Student: The target is a NUDIX domain-containing protein from Paracoccus: MQPSNGECRGRGRQPSQLTSRSSGLTCLRDDYDSIPFPAHWDLPGGGAEPDENPVECALRELHEEFGLRLTTDRLSGRVYPSVTPPGFDSWLFSGRITEAEIAAIRFGDEGQEWQMMPIALFVAHPRAVPHFRSRVAQVLGL

The starting binder is a nanobody: QVQLQESGGGLVQAGGSLRLSCAASGSNIESYPAGWYRQAPGKQREFVAISLGSDSDYAGSVKGRFTISRDNAKNTVYLQMNSLEPEDTAVYYCNVKEGPVEYWGQGTQVTVSA

This is the structural model for those sequences.
């Protein structure tokens, strides 16, 4: 198979909703005017690299941004239309993490900070990425 | 139904402090996200603070100066505002979110003079 125009094809964001009890892992986006949703609470994730399927992307981003080493059996996925950029798929992965894994987090250089935010707070938060608020609420039947 | 009543607004000099109260009636709000918003004349209503349990978050412009808190026995949410600036002048509104349903108070005026 020869790629002809596939540089960013199929590359929406692949967010992960990792939960412990009633809280989920979130990060505060950098406050740059040049990015979408600056200074909003976001889910971990990013765009796929070449030859990377969505779950591989989610696991790589979790490792790079938080130092988490999870396996595919920890995650289940649901597909949505990508918002930034439109025209691609965006997989929302869900899974649980342990207190030991949370305690071992090493936050990377991307973003301002992280926290385990109560899910009810995230879906109600006016400074959280709006389409992720909706999708988290939908998945949890909120 | 939840009814919200704000109080504690007023006129204060720059550098001063005020404490706003939002008393809820009709239902207990302990388990619901509650927050404060404000609207200056001619501007859109903007986020100030939000709280659920022991968790809270703030708009960047008020972080370090304002503190949201609750007294669940009184079914009341507070906003402690310190180091007030003229730019904080606005009508302050209490908000409570019960899932998709939002409740708003009528607002209390805060005026900060130079």
């Amino acid at each position: 198979m020869q790629p002809s125009n596939g540089e960013c094809r199929g590359r929406g964001r692949q967010p992960s909703q990792l939960t412990s009890r009633s809280s989920g892992l979130t990060c505060l986006r950098d406050d740059y005017d040049s990015i979408p949703f600056p200074a909003h609470w976001d889910l971990p994730g990013g765009g796929a690299e070449p030859d990377e399927n969505p779950v591989e992307c989610a696991l790589r981003e979790l490792h790079e941004e938080f130092g988490l080493r999870l396996t595919t059996d920890r995650l289940s996925g649901r597909v949505y239309p990508s918002v930034t950029p439109p025209g691609f798929d965006s997989w929302l992965f869900s899974g649980r993490i342990t207190e030991a894994e949370i305690a071992a987090i090493r936050f990377g250089d991307e973003g301002q900070e992280w926290q385990m935010m109560p899910i009810a707070l995230f879906v109600a938060h006016p400074r959280a990425v709006p389409h992720f608020r909706s999708r988290v609420a939908q998945v949890l039947g909120l | 139904q939840v009814q919200l009543q704000e109080s504690g607004g007023g006129l204060v000099q720059a550098g001063g402090s005020l404490r706003l109260s939002c008393a809820a009636s009709g239902s207990n709000i302990e388990s619901y996200p509650a927050g404060w918003y404000r609207q200056a004349p001619g501007k859109q209503r903007e986020f100030v603070a939000i709280s659920l349990g022991s968790d809270s978050d703030y708009a960047g412009s008020v972080k370090g100066r304002f503190t949201i808190s609750r007294d669940n026995a009184k079914n009341t949410v507070y906003l402690q505002m310190n180091s007030l600036e003229p730019e904080d002048t606005a009508v302050y509104y209490c908000n409570v979110k019960e899932g998709p349903v939002e409740y708003w108070g009528q607002g209390t005026q805060v005026t900060v003079s130079a």

How does it sit on the target?

Tutor: All structures and outcomes here come from computation, not experiment. Numbering is sequential along each chain, with no antibody scheme. In the binder's CDR2 loop, Ile50, Leu52 and Asp55 cover target Pro118, Ala120, Leu121 and His125, while binder Asp57 hydrogen-bonds to target Trp41 and His125. Pro33 in CDR1 and Lys97 in CDR3 touch target Ala124. From the framework, Tyr37 and Phe47 rest against the target's His125 to Arg127 loop, and Lys63 forms a salt bridge with target Glu113.

Student: With that design as the reference, how does the binder change p.Leu52Arg alter the interaction?

Tutor: The predicted interaction is greatly diminished. Leu52 lies against target Ala120 and Leu121, whereas the mutant cannot be placed with confidence. That nonpolar helix surface probably offers nothing to compensate for burying a charge.

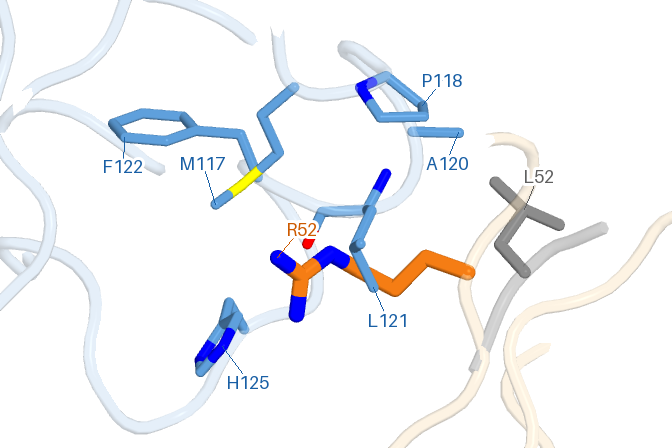
Binder p.Leu52Arg is overlaid on the reference pose near target Ala120 and Leu121, with the old side chain gray, the new one orange and target residues blue. Here and below, any dashes link polar atoms that lie close in one sampled model; the discussion ignores those that don't recur across predictions.

Student: How would p.Asp55Trp affect engagement with the target?

Tutor: Predicted engagement is about the same, so the reference stays. Tryptophan keeps the contact with target Pro118 and adds Met116, but touching more surface brings no clear gain.

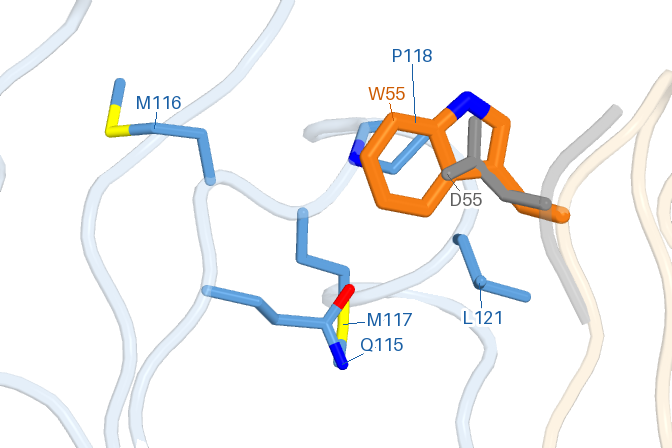
Binder p.Asp55Trp is shown with target Met116 and Pro118.

Student: What is your best estimate for p.Leu52Ala together with p.Asp55Gln?

Tutor: Binding weakens, by this prediction. The original residues cover target Pro118, Ala120 and Leu121, and the mutant has no reliable pose. Alanine may be too short to replace leucine, though the two effects cannot be separated.

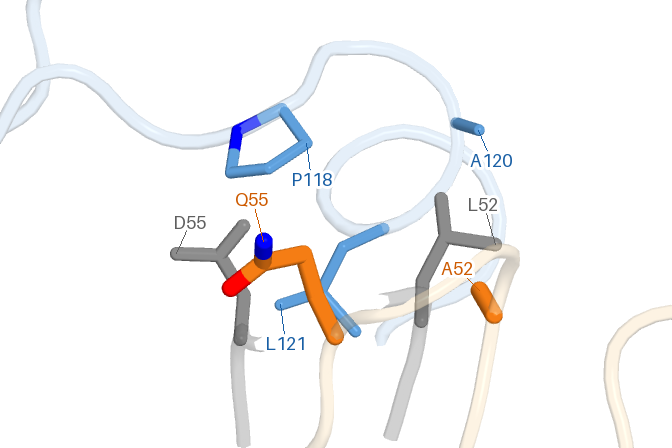
Binder p.Leu52Ala and p.Asp55Gln appear beside target Pro118, Ala120 and Leu121.

Student: What impact does p.Asp57Glu have on the bound state?

Tutor: The modelled bound state is strongly destabilised. Asp57 hydrogen-bonds to target Trp41 and His125, while glutamate yields no convincing placement. The charge is the same, so the extra methylene probably spoils the bonding geometry.

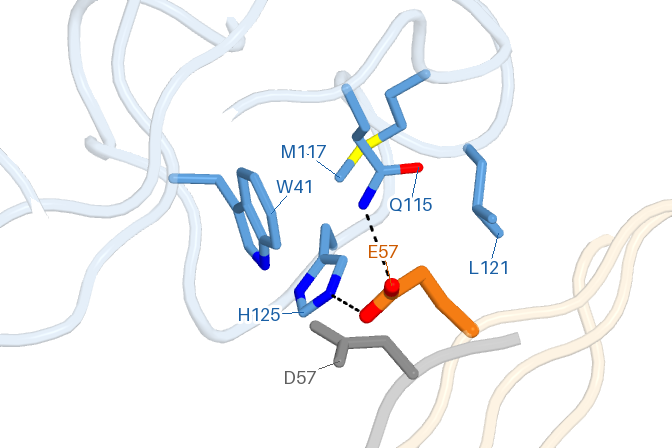
Binder p.Asp57Glu is shown with target Trp41 and His125.

Student: How does p.Asp57Tyr stack up against the reference?

Tutor: It is predicted to fall far behind. Its placement is uncertain, and a bulky phenol seems unable to reproduce the small carboxylate's bonds to target Trp41 and His125.

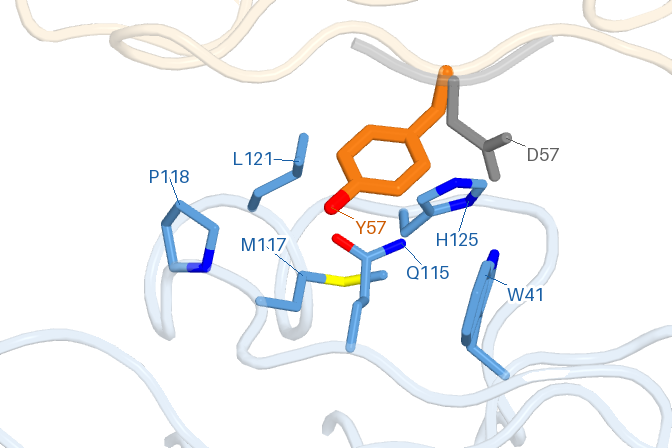
Binder p.Asp57Tyr is overlaid on the reference pose near target Trp41 and His125.

Student: How does p.Pro33Val in CDR1 alter the interaction?

Tutor: The predicted interaction is enhanced, and this mutant becomes the reference. Proline touches only target Ala124, while valine also reaches Leu121. Its branched, nonpolar side chain plausibly fits the helix better, even though binder Lys97 stops packing against target Ala124.

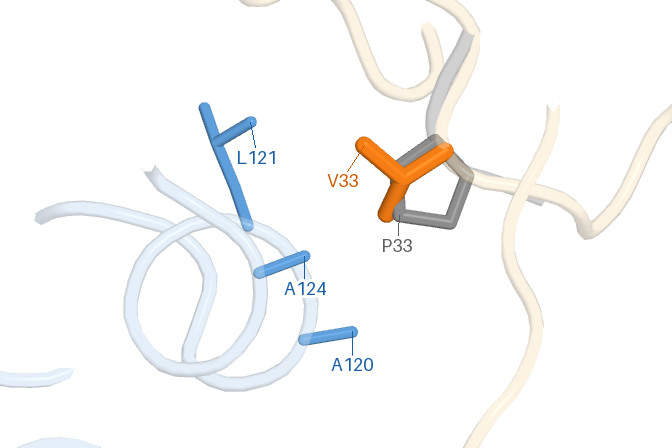
Binder p.Pro33Val appears beside target Ala120, Leu121 and Ala124.

Student: How would p.Asp55Glu with p.Asp57Ser affect engagement?

Tutor: They weaken predicted engagement. The binder shifts, taking position 55 from target Pro118 to Arg78, Val79 and Trp91. Ser57 meets target Asp89 and hydrogen-bonds to Trp91 instead of Trp41 and His125. Binder Lys97 also loses the reference's hydrogen bond to the backbone of target Ala124. Removing Asp57 may release an anchor, but either change could contribute.

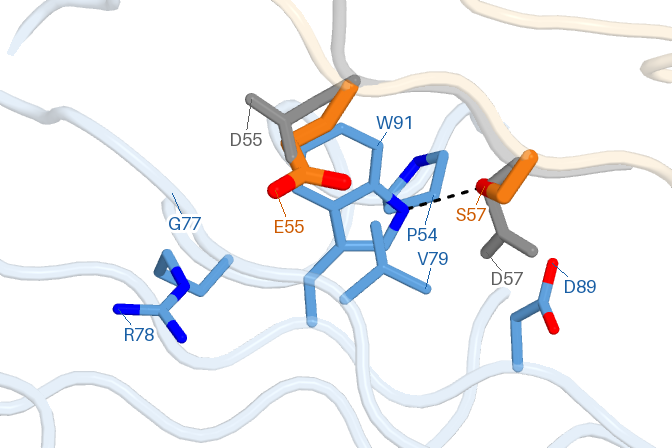
Binder p.Asp55Glu and p.Asp57Ser appear near target Arg78, Val79, Asp89 and Trp91, with the old binder overlaid on the new pose.

Student: Would you expect p.Gly99Trp in CDR3 to strengthen, weaken or preserve binding?

Tutor: It weakens sharply, by this prediction. Gly99 has no steady contact, whereas tryptophan meets target Ser76, Ser94, Gly95, Arg96 and Val139 in a different pose. Those contacts apparently do not make up for leaving the original arrangement.

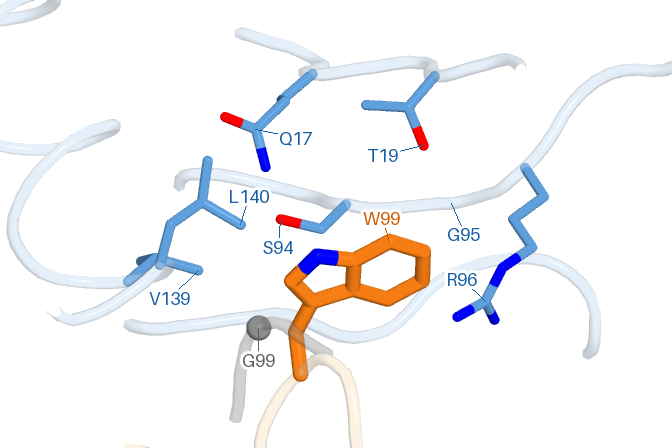
Binder p.Gly99Trp appears near target Ser94, Arg96 and Val139, with the old binder overlaid on the new pose.

Student: What does p.Asp55Val do to the bound state?

Tutor: The modelled bound state is stabilised, so Val55 joins Val33 in the reference. Valine keeps target Pro118 and adds Leu121, although binder Lys97 loses its hydrogen bond to target Ala124. A compact hydrophobic group probably suits this patch better than a carboxylate or the much larger tryptophan.

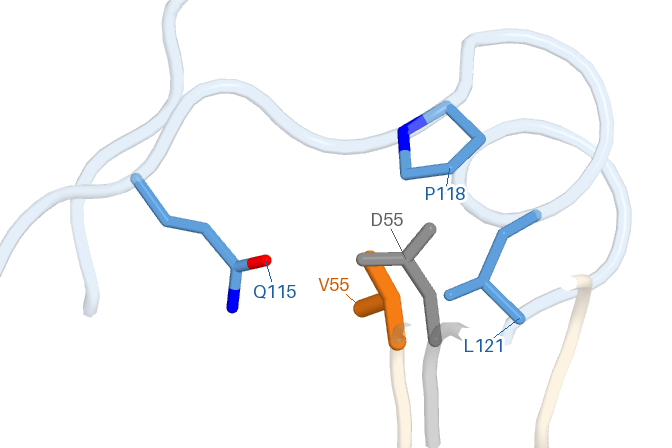
Binder p.Asp55Val is shown with target Pro118 and Leu121.

Student: How does p.Gly99Trp compare when made on this reference?

Tutor: It comes out behind on predicted binding. Where glycine has no lasting partner, tryptophan now lies against target Val123, Ala137 and Leu142. These nonpolar neighbours look suitable, so its contacts do not explain the loss.

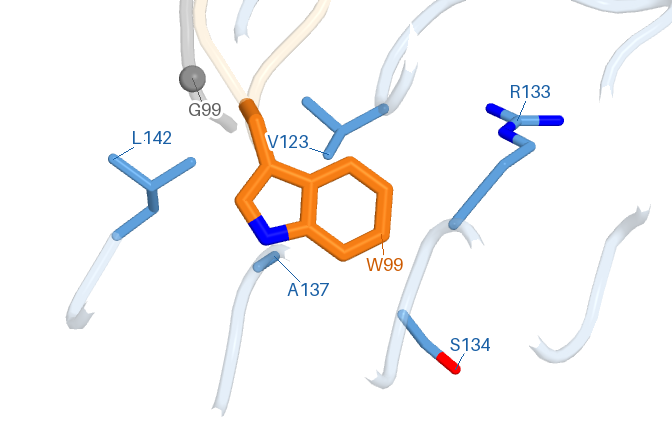
Binder p.Gly99Trp appears beside target Val123, Ala137 and Leu142.

Student: How do p.Ile50Leu and p.Leu52Val together alter the interaction?

Tutor: The computed interaction is greatly diminished. Ile50 contacts target Leu121 and His125, and Leu52 contacts target Ala120 and Leu121, but the mutant finds no dependable pose. Both replacements remain hydrophobic, suggesting that shape matters at one or both positions.

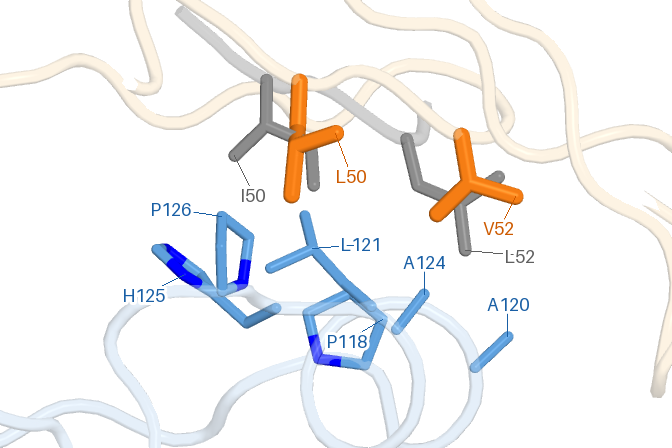
Binder p.Ile50Leu and p.Leu52Val are shown with target Ala120, Leu121 and His125.

Student: How would p.Asp57Glu affect engagement with Val33 and Val55 present?

Tutor: It again weakens predicted engagement severely. No trustworthy pose emerges, so the added packing apparently cannot offset disturbing the bonds to target Trp41 and His125.

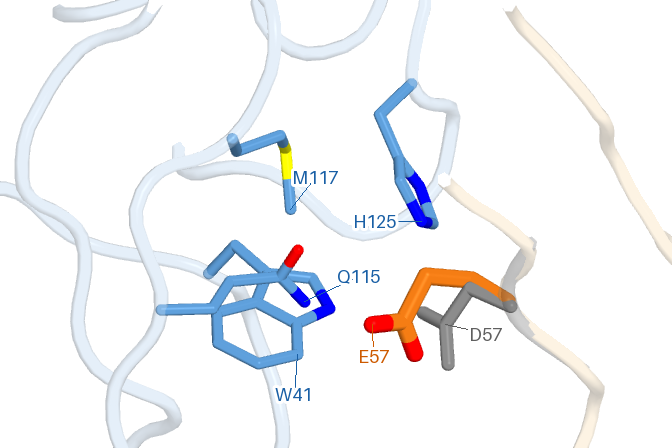
Binder p.Asp57Glu is overlaid on the reference pose near target Trp41 and His125.

Student: What is your estimate for p.Ser51Ala in CDR2?

Tutor: Binding is roughly preserved, by this prediction, and the reference keeps serine. Either residue only grazes target Leu121, so the hydroxyl probably contributes little to the interface.

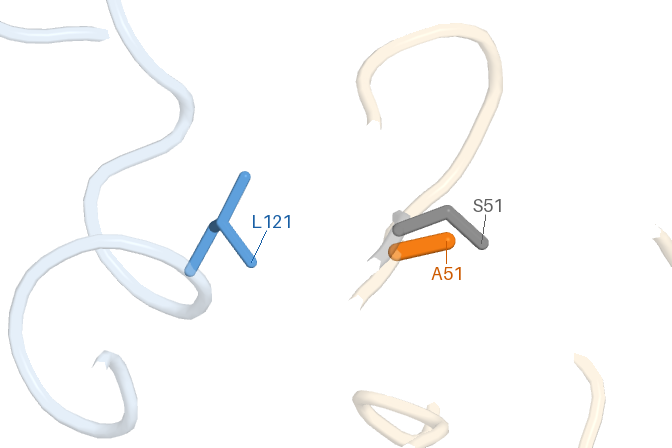
Binder p.Ser51Ala appears beside target Leu121.

Student: How would you characterise the bound state with p.Leu52Ile and p.Asp57Tyr?

Tutor: It is predicted to be heavily destabilised. The original residues pack against target Ala120 and Leu121 and bond to Trp41 and His125, while the mutant's position is unresolved. Tyr57 alone is damaging in the starting design, so this says little about Ile52.

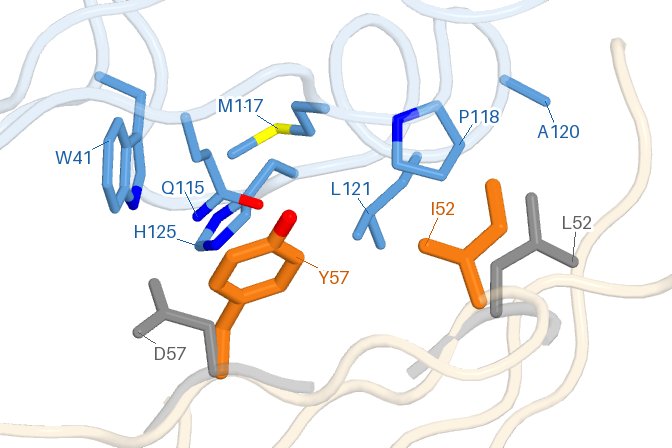
Binder p.Leu52Ile and p.Asp57Tyr are overlaid on the reference pose near target Trp41, Ala120, Leu121 and His125.

Student: Where does p.Ile50Glu stand against the reference?

Tutor: Far behind, in predicted binding. Isoleucine covers target Leu121 and His125, and glutamate leaves no credible pose. Burying a carboxylate in the middle of this interface is probably costly.

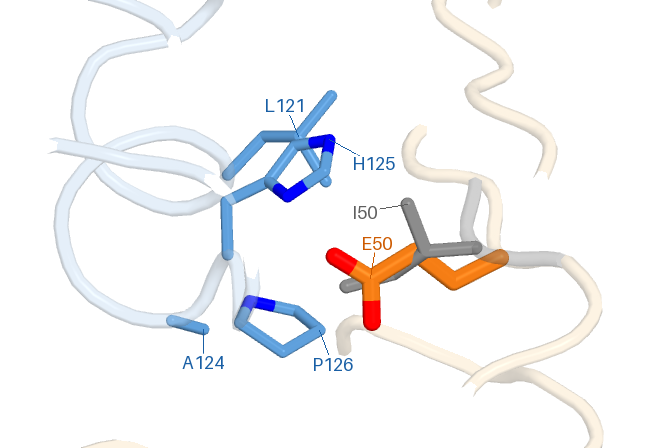
Binder p.Ile50Glu is overlaid on the reference pose near target Leu121 and His125.

Student: How do p.Lys97Val and p.Gly99Trp together alter the interaction?

Tutor: The predicted interaction is enhanced, and both enter the reference. Lys97 sits near the like charge of target Arg133, whereas Val97 packs against target Ala124. Trp99 supplies contacts with target Val123, Ala137 and Leu142 that glycine lacks, and binder Val33 gains target Ala120. Trp99 alone is unfavourable on the same reference, so Val97 makes the difference in its presence, perhaps by relieving repulsion. How Val97 would fare alone is unknown.

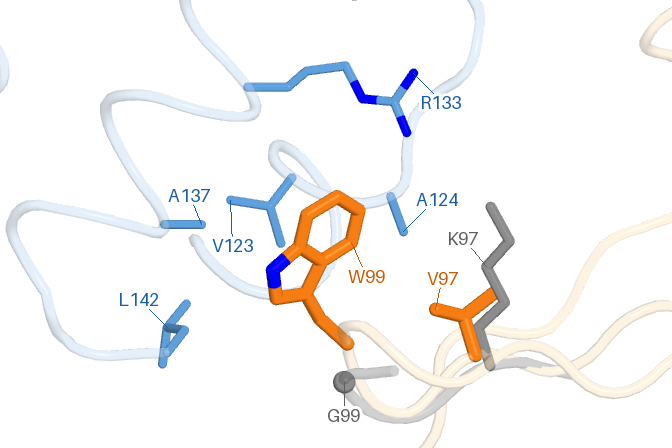
Binder p.Lys97Val and p.Gly99Trp are shown with target Val123, Ala124, Arg133, Ala137 and Leu142.

Student: How would p.Val33Leu with p.Trp99Tyr affect engagement?

Tutor: They greatly weaken predicted engagement. Leu33 keeps target Leu121 and Ala124 but loses Ala120, and binder Val97 loses target Ala124. Tyr99 retains tryptophan's partners, target Val123, Ala137 and Leu142. The longer leucine may disturb the fit, or the smaller ring may cover less surface, but neither can be singled out.

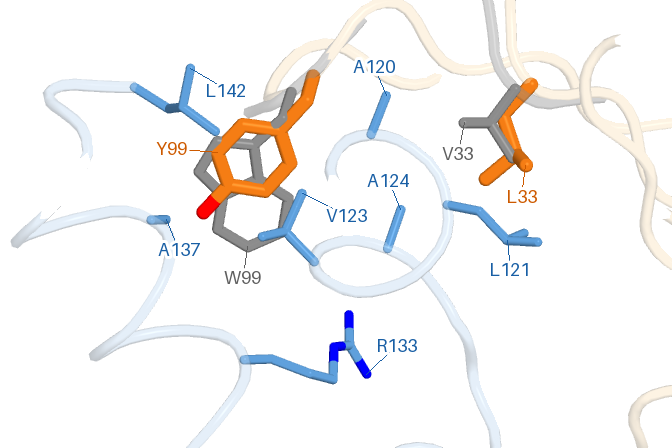
Binder p.Val33Leu and p.Trp99Tyr appear beside target Ala120, Leu121, Val123, Ala124, Ala137 and Leu142.

Student: Which design is best overall?

Tutor: The one carrying p.Pro33Val, p.Asp55Val, p.Lys97Val and p.Gly99Trp. Its interface is confidently modelled, and its predicted binding is far better than at the start. Its sequence is: QVQLQESGGGLVQAGGSLRLSCAASGSNIESYVAGWYRQAPGKQREFVAISLGSVSDYAGSVKGRFTISRDNAKNTVYLQMNSLEPEDTAVYYCNVVEWPVEYWGQGTQVTVSA

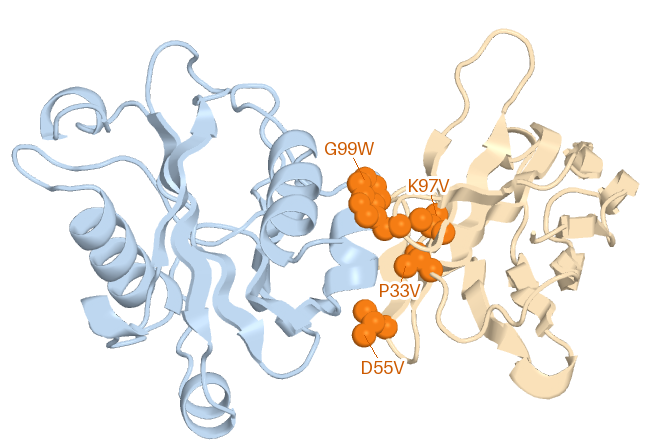
The whole final complex shows the target in pale blue, the binder in pale orange and the side chains that differ from the start as orange spheres.

Student: So what does this target want from a binder?

Tutor: The predictions favour closely fitted nonpolar side chains around a precise polar anchor. That anchor is binder Asp57, bonded to target Trp41 and His125, and every mutant replacing it falls behind. Binder Ile50 and Leu52, with compact valines at 33, 55 and 97, cover the target surface from Pro118 to His125. Framework Tyr37 and Phe47 rest on the adjoining target loop, though their importance is untested. Binder Trp99 extends the interface to target Val123, Ala137 and Leu142, but is favoured only alongside Val97.

On the binder, the predictions argue against charge at 50 or 52, against keeping Lys97 with Trp99, and against the pairs Leu50 with Val52 and Leu33 with Tyr99. Even chemically similar replacements can be costly here, so length and branching deserve as much care as polarity.